# Side-chain requirements for a minibinder against YoeB

This site on the bacterial endoribonuclease YoeB posed a mixed chemical problem. Its strands displayed small and medium hydrophobic side chains, bordered by an acidic helix and by loops carrying tyrosines, lysines and other polar residues. A binder had to cover the nonpolar surface while leaving the surrounding charges paired or exposed to water.

Target sequence: MPIDFLDEAWEEYIAWQNEDRKTVKRINHIILSINRDGLDKGLGRPEHLKYQDGWSSRINSKDRLVYAMKDSHLIIVACKNHYK

Starting minibinder, 93 residues: MREFEITVNYYDIKTKKKIRLVFYVTSEKQTGDPIPEELVKRLKAVIKELSYADKDDVERKLKYTAAITLVLNQDVLPSTLKVKVKLVKETNQ

The two are predicted to dock like this:
């Protein structure tokens, strides 16, 4: 499954390498679980977003992985912060 | 009333053009390239839903909404998509 990071999501992902490598591993595991089990059944209790055809999975208490699927590509929209 | 400015830049894979637009969600003013109608509808829904939310939460929601809507409905080269959202006016009356 091809994976495309949006520009800001890539910056957030790289920043995690310098801030908390355990978070990077968690993000990687969530992505692998999406590829294995599907958008709605991966790690992090994925929830469908209200206003668009995208998903949010829990990385930790403060951070979410936001993603969507287009043409069999997994699009990573964000991997830091969230809103409630 | 709050006004949020949304700035979008990306490369369109199909037309091979750089797309740049600025859109103001409440006033619906726009400059640059045309904003897709579907995006306007979704952005207005976010503002209506989050009228009492903190500005940072609204900015993040608008950003995610724009990014996902554009990527799914336009021919965006993902690594080139930049969406910036900023509160530019707020009137408490």
């Amino acid at each position: 499954m091809p994976i495309d990071f949006l520009d800001e999501a890539w910056e957030e992902y790289i920043a995690w390498q310098n801030e908390d490598r355990k978070t990077v591993k968690r993000i990687n595991h969530i992505i692998l679980s999406i590829n294995r089990d599907g958008l709605d059944k991966g790690l992090g209790r994925p929830e469908h977003l209200k206003y668009q055809d995208g998903w949010s999975s829990r990385i930790n208490s403060k951070d979410r992985l936001v993603y969507a699927m287009k043409d069999s590509h997994l699009i990573i929209v964000a991997c830091k912060n969230h809103y409630k | 009333m709050r006004e949020f400015e949304i700035t979008v830049n990306y490369y369109d894979i199909k037309t091979k053009k750089k797309i740049r637009l600025v859109f103001y969600v409440t006033s619906e003013k726009q400059t640059g390239d045309p904003i897709p109608e579907e995006l306007v509808k979704r952005l207005k829904a976010v503002i209506k839903e989050l009228s009492y939310a903190d500005k940072d939460d609204v900015e993040r929601k608008l950003k995610y909404t724009a990014a996902i809507t554009l990527v799914l409905n336009q021919d965006v080269l993902p690594s080139t998509l930049k969406v910036k959202v900023k509160l530019v006016k707020e009137t408490n009356q």

Each round introduced one or more mutations into the binder's best version so far, called the working design. All structures were computed, and every effect came from comparing modelled interfaces rather than from measurement.

## Round 1: E49D

E49D shortened an acidic side chain in binder helix 1. The glutamate had rested against target K50 and Y51, forming a salt bridge with the lysine and a hydrogen bond with the tyrosine. The predicted consequence was stronger binding, and the variant became the working design.

D49 kept both polar interactions and the packing against Y51, while binder L72 lost contact with target A68. Aspartate has fewer rotatable bonds, so it may have held the same partners at a lower cost in flexibility.

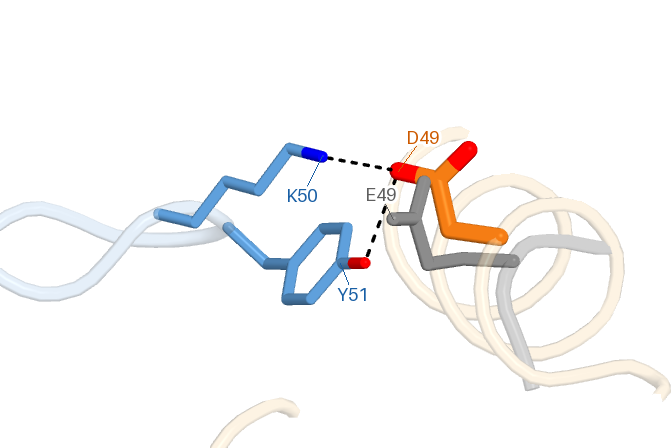
E49D beside target K50 and Y51, with the old side chain in gray, the new one in orange and target residues in blue. In every panel, a dashed line is a polar contact in that particular model; the description keeps to bonds found in a majority of the models.

## Round 2: L72W

L72W placed an indole ring in binder helix 2, where leucine had contacted target D53 and K70. In terms of predicted binding, this was a large step backward, and L72 was retained.

The variant could not be placed reliably on the target, leaving its contacts unknown. Tryptophan was plausibly too bulky for the space available.

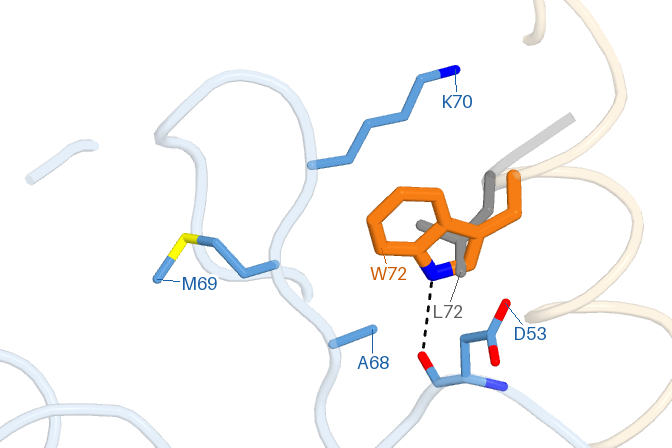
L72W with target D53, A68, M69 and K70.

## Round 3: R60I/K63Q/L81I

This round combined R60I and K63Q in binder helix 2 with L81I in a loop. R60 had hydrogen-bonded to the backbone of target H82, K63 had formed a salt bridge with target E8, and L81 had grazed target L6 and D7. In summary, the prediction was a major setback, and the mutations were discarded.

No dependable binding geometry emerged. Removing positive side chains with polar partners could have been responsible, but the individual effects were not separated.

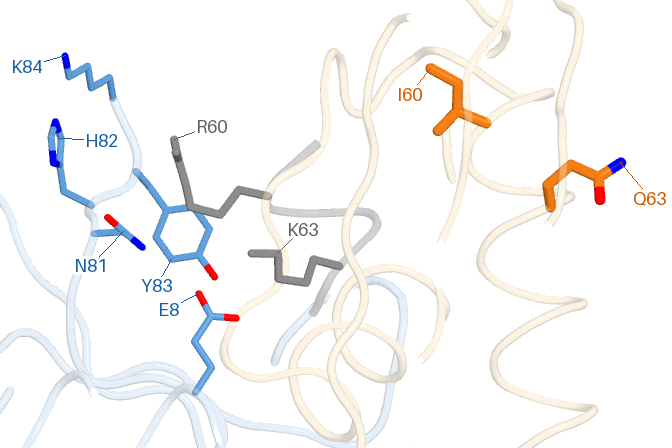
R60I/K63Q overlaid on the earlier design's pose, with target E8, N81, H82, Y83 and K84.

## Round 4: T65V

T65V exchanged a hydroxyl for a methyl group in binder helix 2, where threonine had hydrogen-bonded to target Q52. The computed consequence was essentially preserved binding, and the working design kept T65.

V65 lay against target Y51 instead, and binder L72 lost contact with target K70. The new nonpolar contact may have offset these changes, or the hydrogen bond may have contributed little.

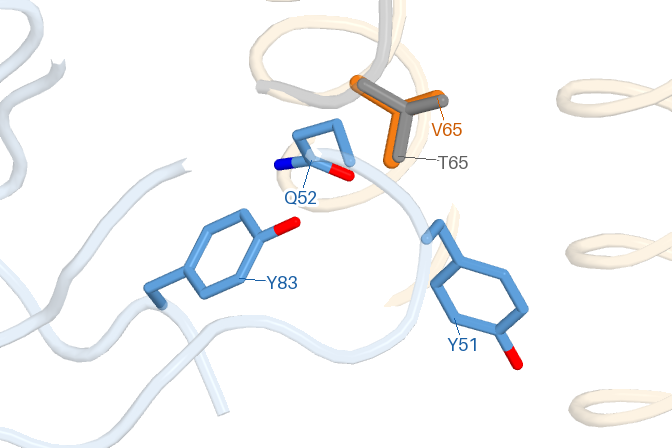
T65V with target Y51, Q52 and Y83.

## Round 5: Y64G

Y64G removed an aromatic side chain from binder helix 2 that had covered target V66 and A78. For modelled binding, this was a step backward from the working design, so Y64 stayed.

G64 only brushed target Q52 and Y83. Binder V71 also lost contact with target L6, although binder L72 regained target A68. Glycine probably left hydrophobic surface uncovered, and its flexibility may also have loosened the helix.

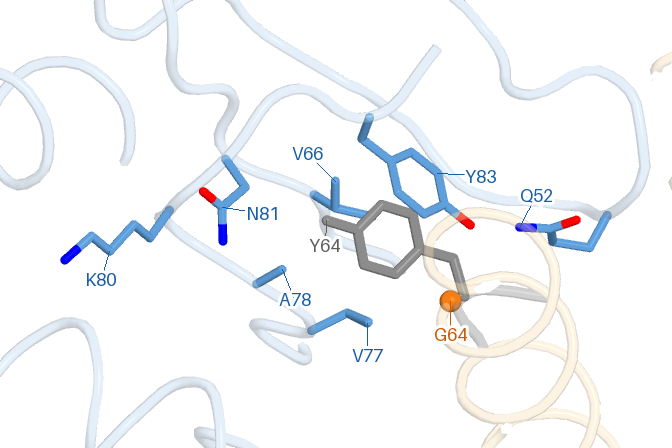
Y64G with surrounding target residues, including Q52, V66, A78 and Y83.

## Round 6: L81F

L81F introduced an aromatic ring into a binder loop, where leucine had made only glancing contact with target L6 and D7. Overall, the prediction was a large improvement, and the mutation was carried forward.

F81 settled against target L6, and binder I68 gained contact with target G54. The larger side chain likely filled space that leucine had left open, perhaps also seating helix 2 more closely.

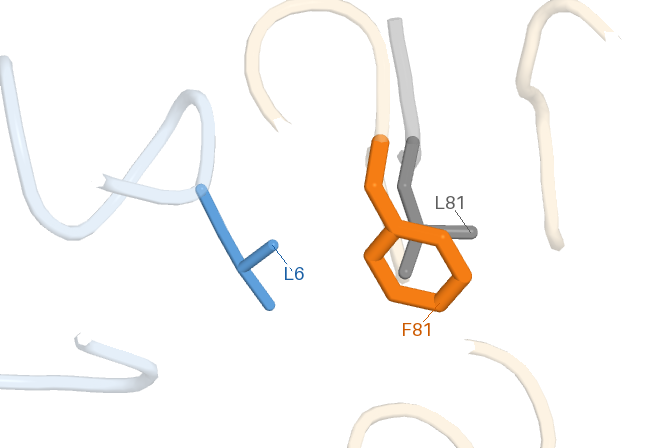
L81F with target L6.

## Round 7: K61E/D75N/K82R

K61E/D75N/K82R altered helix 2, a loop and strand 4 of the binder, respectively. K61 had lacked a consistent target partner, D75 had skimmed target K70, and K82 had leaned on target D7. The expected consequence was strengthened binding, and all three mutations entered the working design.

R82 formed salt bridges with target D7 and E11 and lay against E8, while E61 and N75 made marginal contact with target Y51 and K70, respectively. Binder D56 and E59 now met target Y83, and binder R60 lost its hydrogen bond to target H82. Arginine appeared to suit the acidic helix, but this round could not assign the gain to any single mutation.

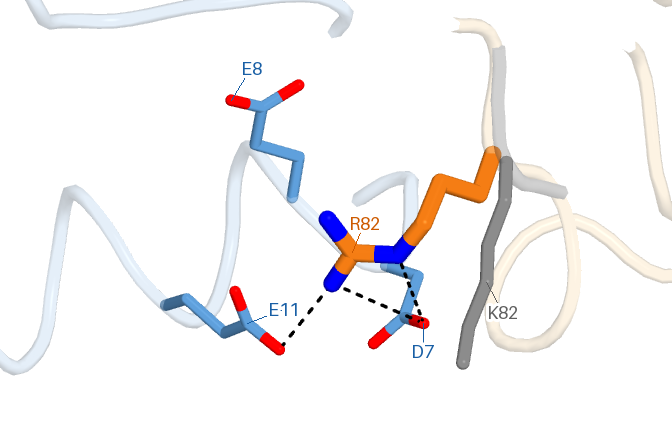
K82R with target D7, E8 and E11.

## Round 8: D49R

D49R reversed the charge of the binder residue that had paired with target K50 and hydrogen-bonded to target Y51. In terms of predicted binding, the variant fell behind the working design, and D49 remained.

R49 still touched Y51 but made neither polar interaction. Binder R42 and A45 also lost their contacts with Y51, as did binder I68 with target G54. A long, positive side chain beside K50 probably replaced attraction with repulsion and disturbed helix 1.

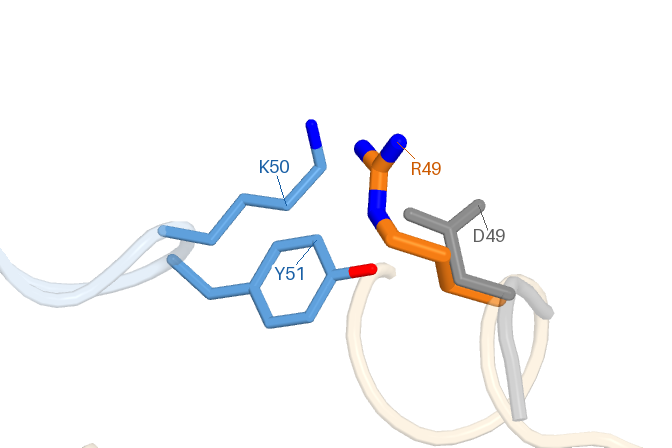
D49R with target K50 and Y51.

## Round 9: R82K

R82K restored lysine in binder strand 4, where arginine had bridged to target D7 and E11 and contacted E8. On balance, the modelled change was neutral, and the working design kept R82.

K82 rested against D7 without the salt bridges, and a backbone hydrogen bond between binder F81 and target D7 disappeared. These interactions apparently added little, perhaps because exposed polar groups are already well satisfied by water. The reversal suggested that the gain in round 7 did not rest on K82R alone.

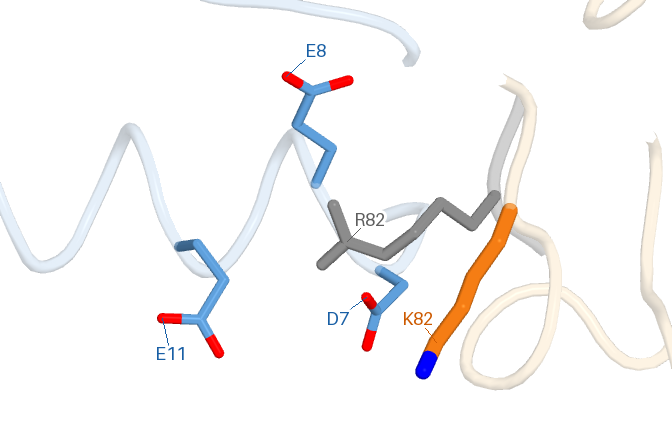
R82K with target D7, E8 and E11.

## Round 10: R42L

R42L replaced an arginine in binder helix 1 that had hydrogen-bonded to the backbone of target Y51. The predicted consequence was about the same binding, and R42 was left in place.

L42 scarcely reached Y51, and contacts from binder A45 to target Y51 and from binder I68 to target G54 were lost. The hydrogen bond and these packing contacts therefore seemed dispensable.

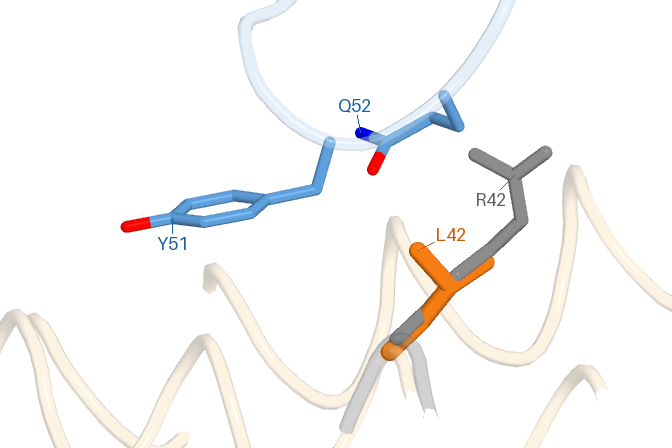
R42L with target Y51 and Q52.

## Round 11: L72W

L72W was applied to the updated working design, in which the leucine still lay against target D53 and K70. For computed binding, it was a long step backward, and the mutation was rejected.

This time a pose was obtained, with W72 against target M69 and a backbone hydrogen bond to target K70. Binder R42 and A45 lost target Y51, and binder I68 lost target G54. Similar losses had been tolerated in round 10, so they did not explain the penalty. Poor accommodation of the large ring was a likelier cause, consistent with round 2.

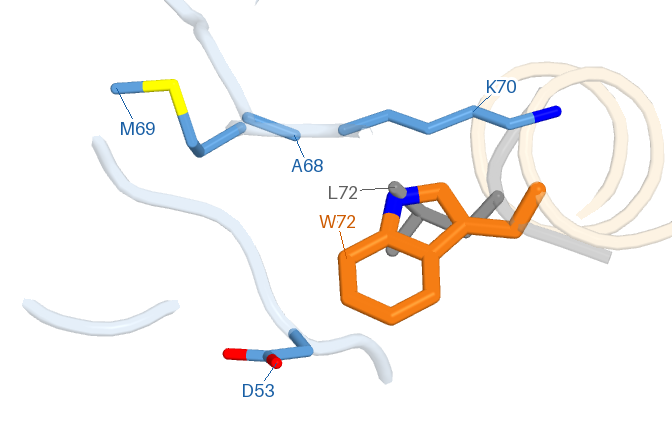
L72W with target D53, A68, M69 and K70.

## Round 12: A67V

A67V enlarged a residue in binder helix 2 that had lightly touched target L6 and V77. The overall prediction was a severe setback, and A67 was kept.

V67 made fuller contact with V77, but binder I68 lost target G54, binder P78 lost target D4, and binder F81 lost its backbone hydrogen bond to target D7. The branched side chain may have acted as a wedge that displaced the binder's neighboring loop. Valine also suits helices less well than alanine.

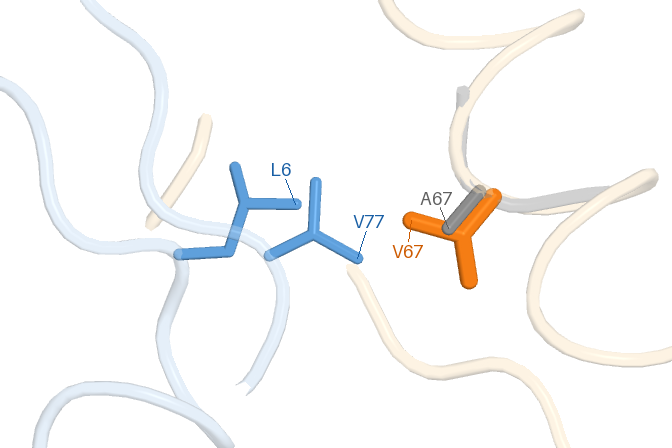
A67V with target L6 and V77.

## Round 13: E5K/T69G/Q74F

E5K/T69G/Q74F changed strand 1, helix 2 and a loop of the binder. E5 had made no persistent target contact, T69 had grazed target Q52, and Q74 had formed a backbone hydrogen bond with target K70. The modelled consequence was greatly weakened binding, and none of the mutations was adopted.

The complex was too uncertain for contacts to be assigned. Glycine could have destabilized the helix, or phenylalanine could have rearranged the loop, and an effect of the charge reversal was not excluded.

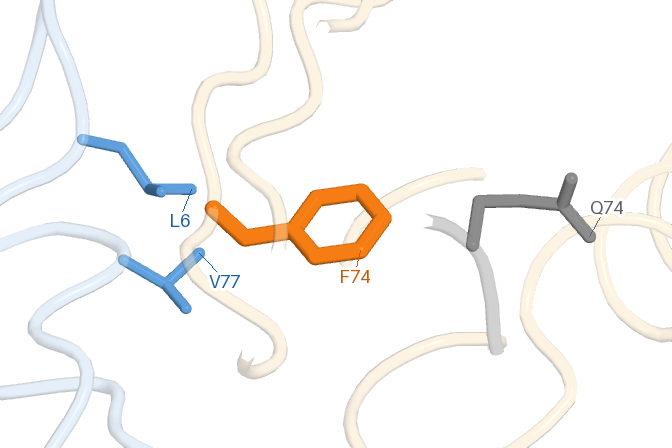
Q74F overlaid on the earlier design's pose, with target L6 and V77.

## Round 14: D49E

D49E lengthened the binder's acidic side chain facing target K50 and Y51, where aspartate had made a salt bridge and a hydrogen bond. In terms of expected binding, this was a step down from the working design, which retained D49.

E49 kept only its packing against Y51. Binder A45 lost that tyrosine, and binder D56 and E59 lost target Y83. Glutamate had made both polar interactions in the starting design, so it could reach these partners. Its lower ranking in both settings suggested that the shorter aspartate held them more readily.

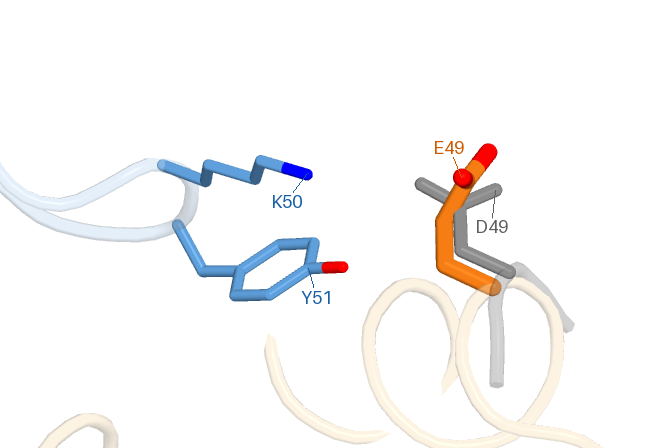
D49E with target K50 and Y51.

## Round 15: I68V

I68V trimmed a carbon from a side chain in binder helix 2 that had nestled among target Q52, G54 and V77. In sum, the change was predicted to be neutral, and I68 stayed.

V68 kept the same partners, and binder L72 gained contact with target A68. Valine apparently supplied enough branched hydrophobic surface for this position.

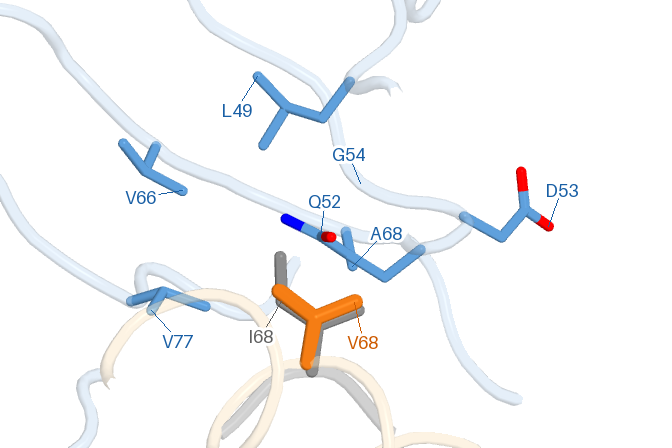
I68V with surrounding target residues, including Q52, G54, A68 and V77.

## Round 16: A45Q/D56N/R60L

A45Q/D56N/R60L altered binder residues beside the site's tyrosines. A45 in helix 1 had contacted target Y51, while D56 and R60 in helix 2 had lain against target Y83. The predicted consequence was much weaker binding, and the working design was unchanged.

No trustworthy pose was found. Crowding near Y51 or altered charge near Y83 might have contributed. R60 had also been replaced in round 3, but neither round isolated its role.

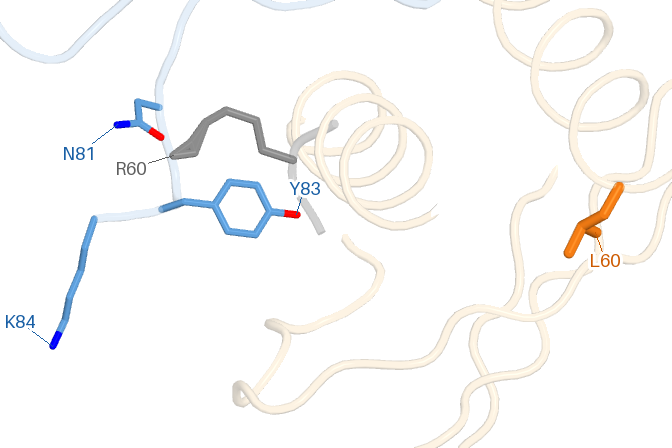
R60L overlaid on the earlier design's pose, with target N81, Y83 and K84.

## The resulting design and the target's preferences

The best design carried E49D/K61E/D75N/L81F/K82R and was predicted to bind far better than the start, with a confidently modelled interface.

Final sequence: MREFEITVNYYDIKTKKKIRLVFYVTSEKQTGDPIPEELVKRLKAVIKDLSYADKDDVERELKYTAAITLVLNQNVLPSTFRVKVKLVKETNQ

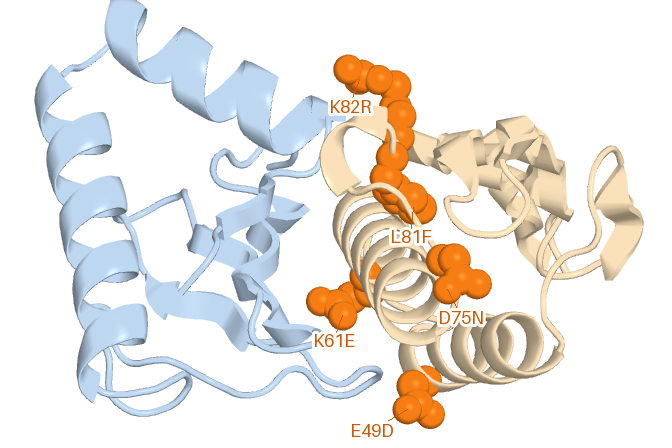
The final complex, with the target in pale blue, the binder in pale orange and side chains differing from the start as orange spheres.

The predictions favored a closely fitted hydrophobic face on binder helix 2. Y64 covered target V66 and A78, isoleucine or valine at position 68 met target V77, V71 met target L6 and I75, and L72 lay against target D53 and K70. Added bulk was favored at binder loop position 81, where phenylalanine reached target L6.

At the polar edge, the predictions favored a short acid at binder position 49 for target K50 and Y51. Binder positions 42, 65 and 82 were more permissive, accepting leucine, valine and lysine, respectively. Binder R60 beside target Y83, K63 paired with target E8, and Q74 at target K70 appeared prudent to keep, although they were changed only in combination with other residues.

The changes to avoid in the binder, according to the predictions, were removing the ring at position 64, enlarging A67 to valine or L72 to tryptophan, and placing a longer or positive side chain at position 49.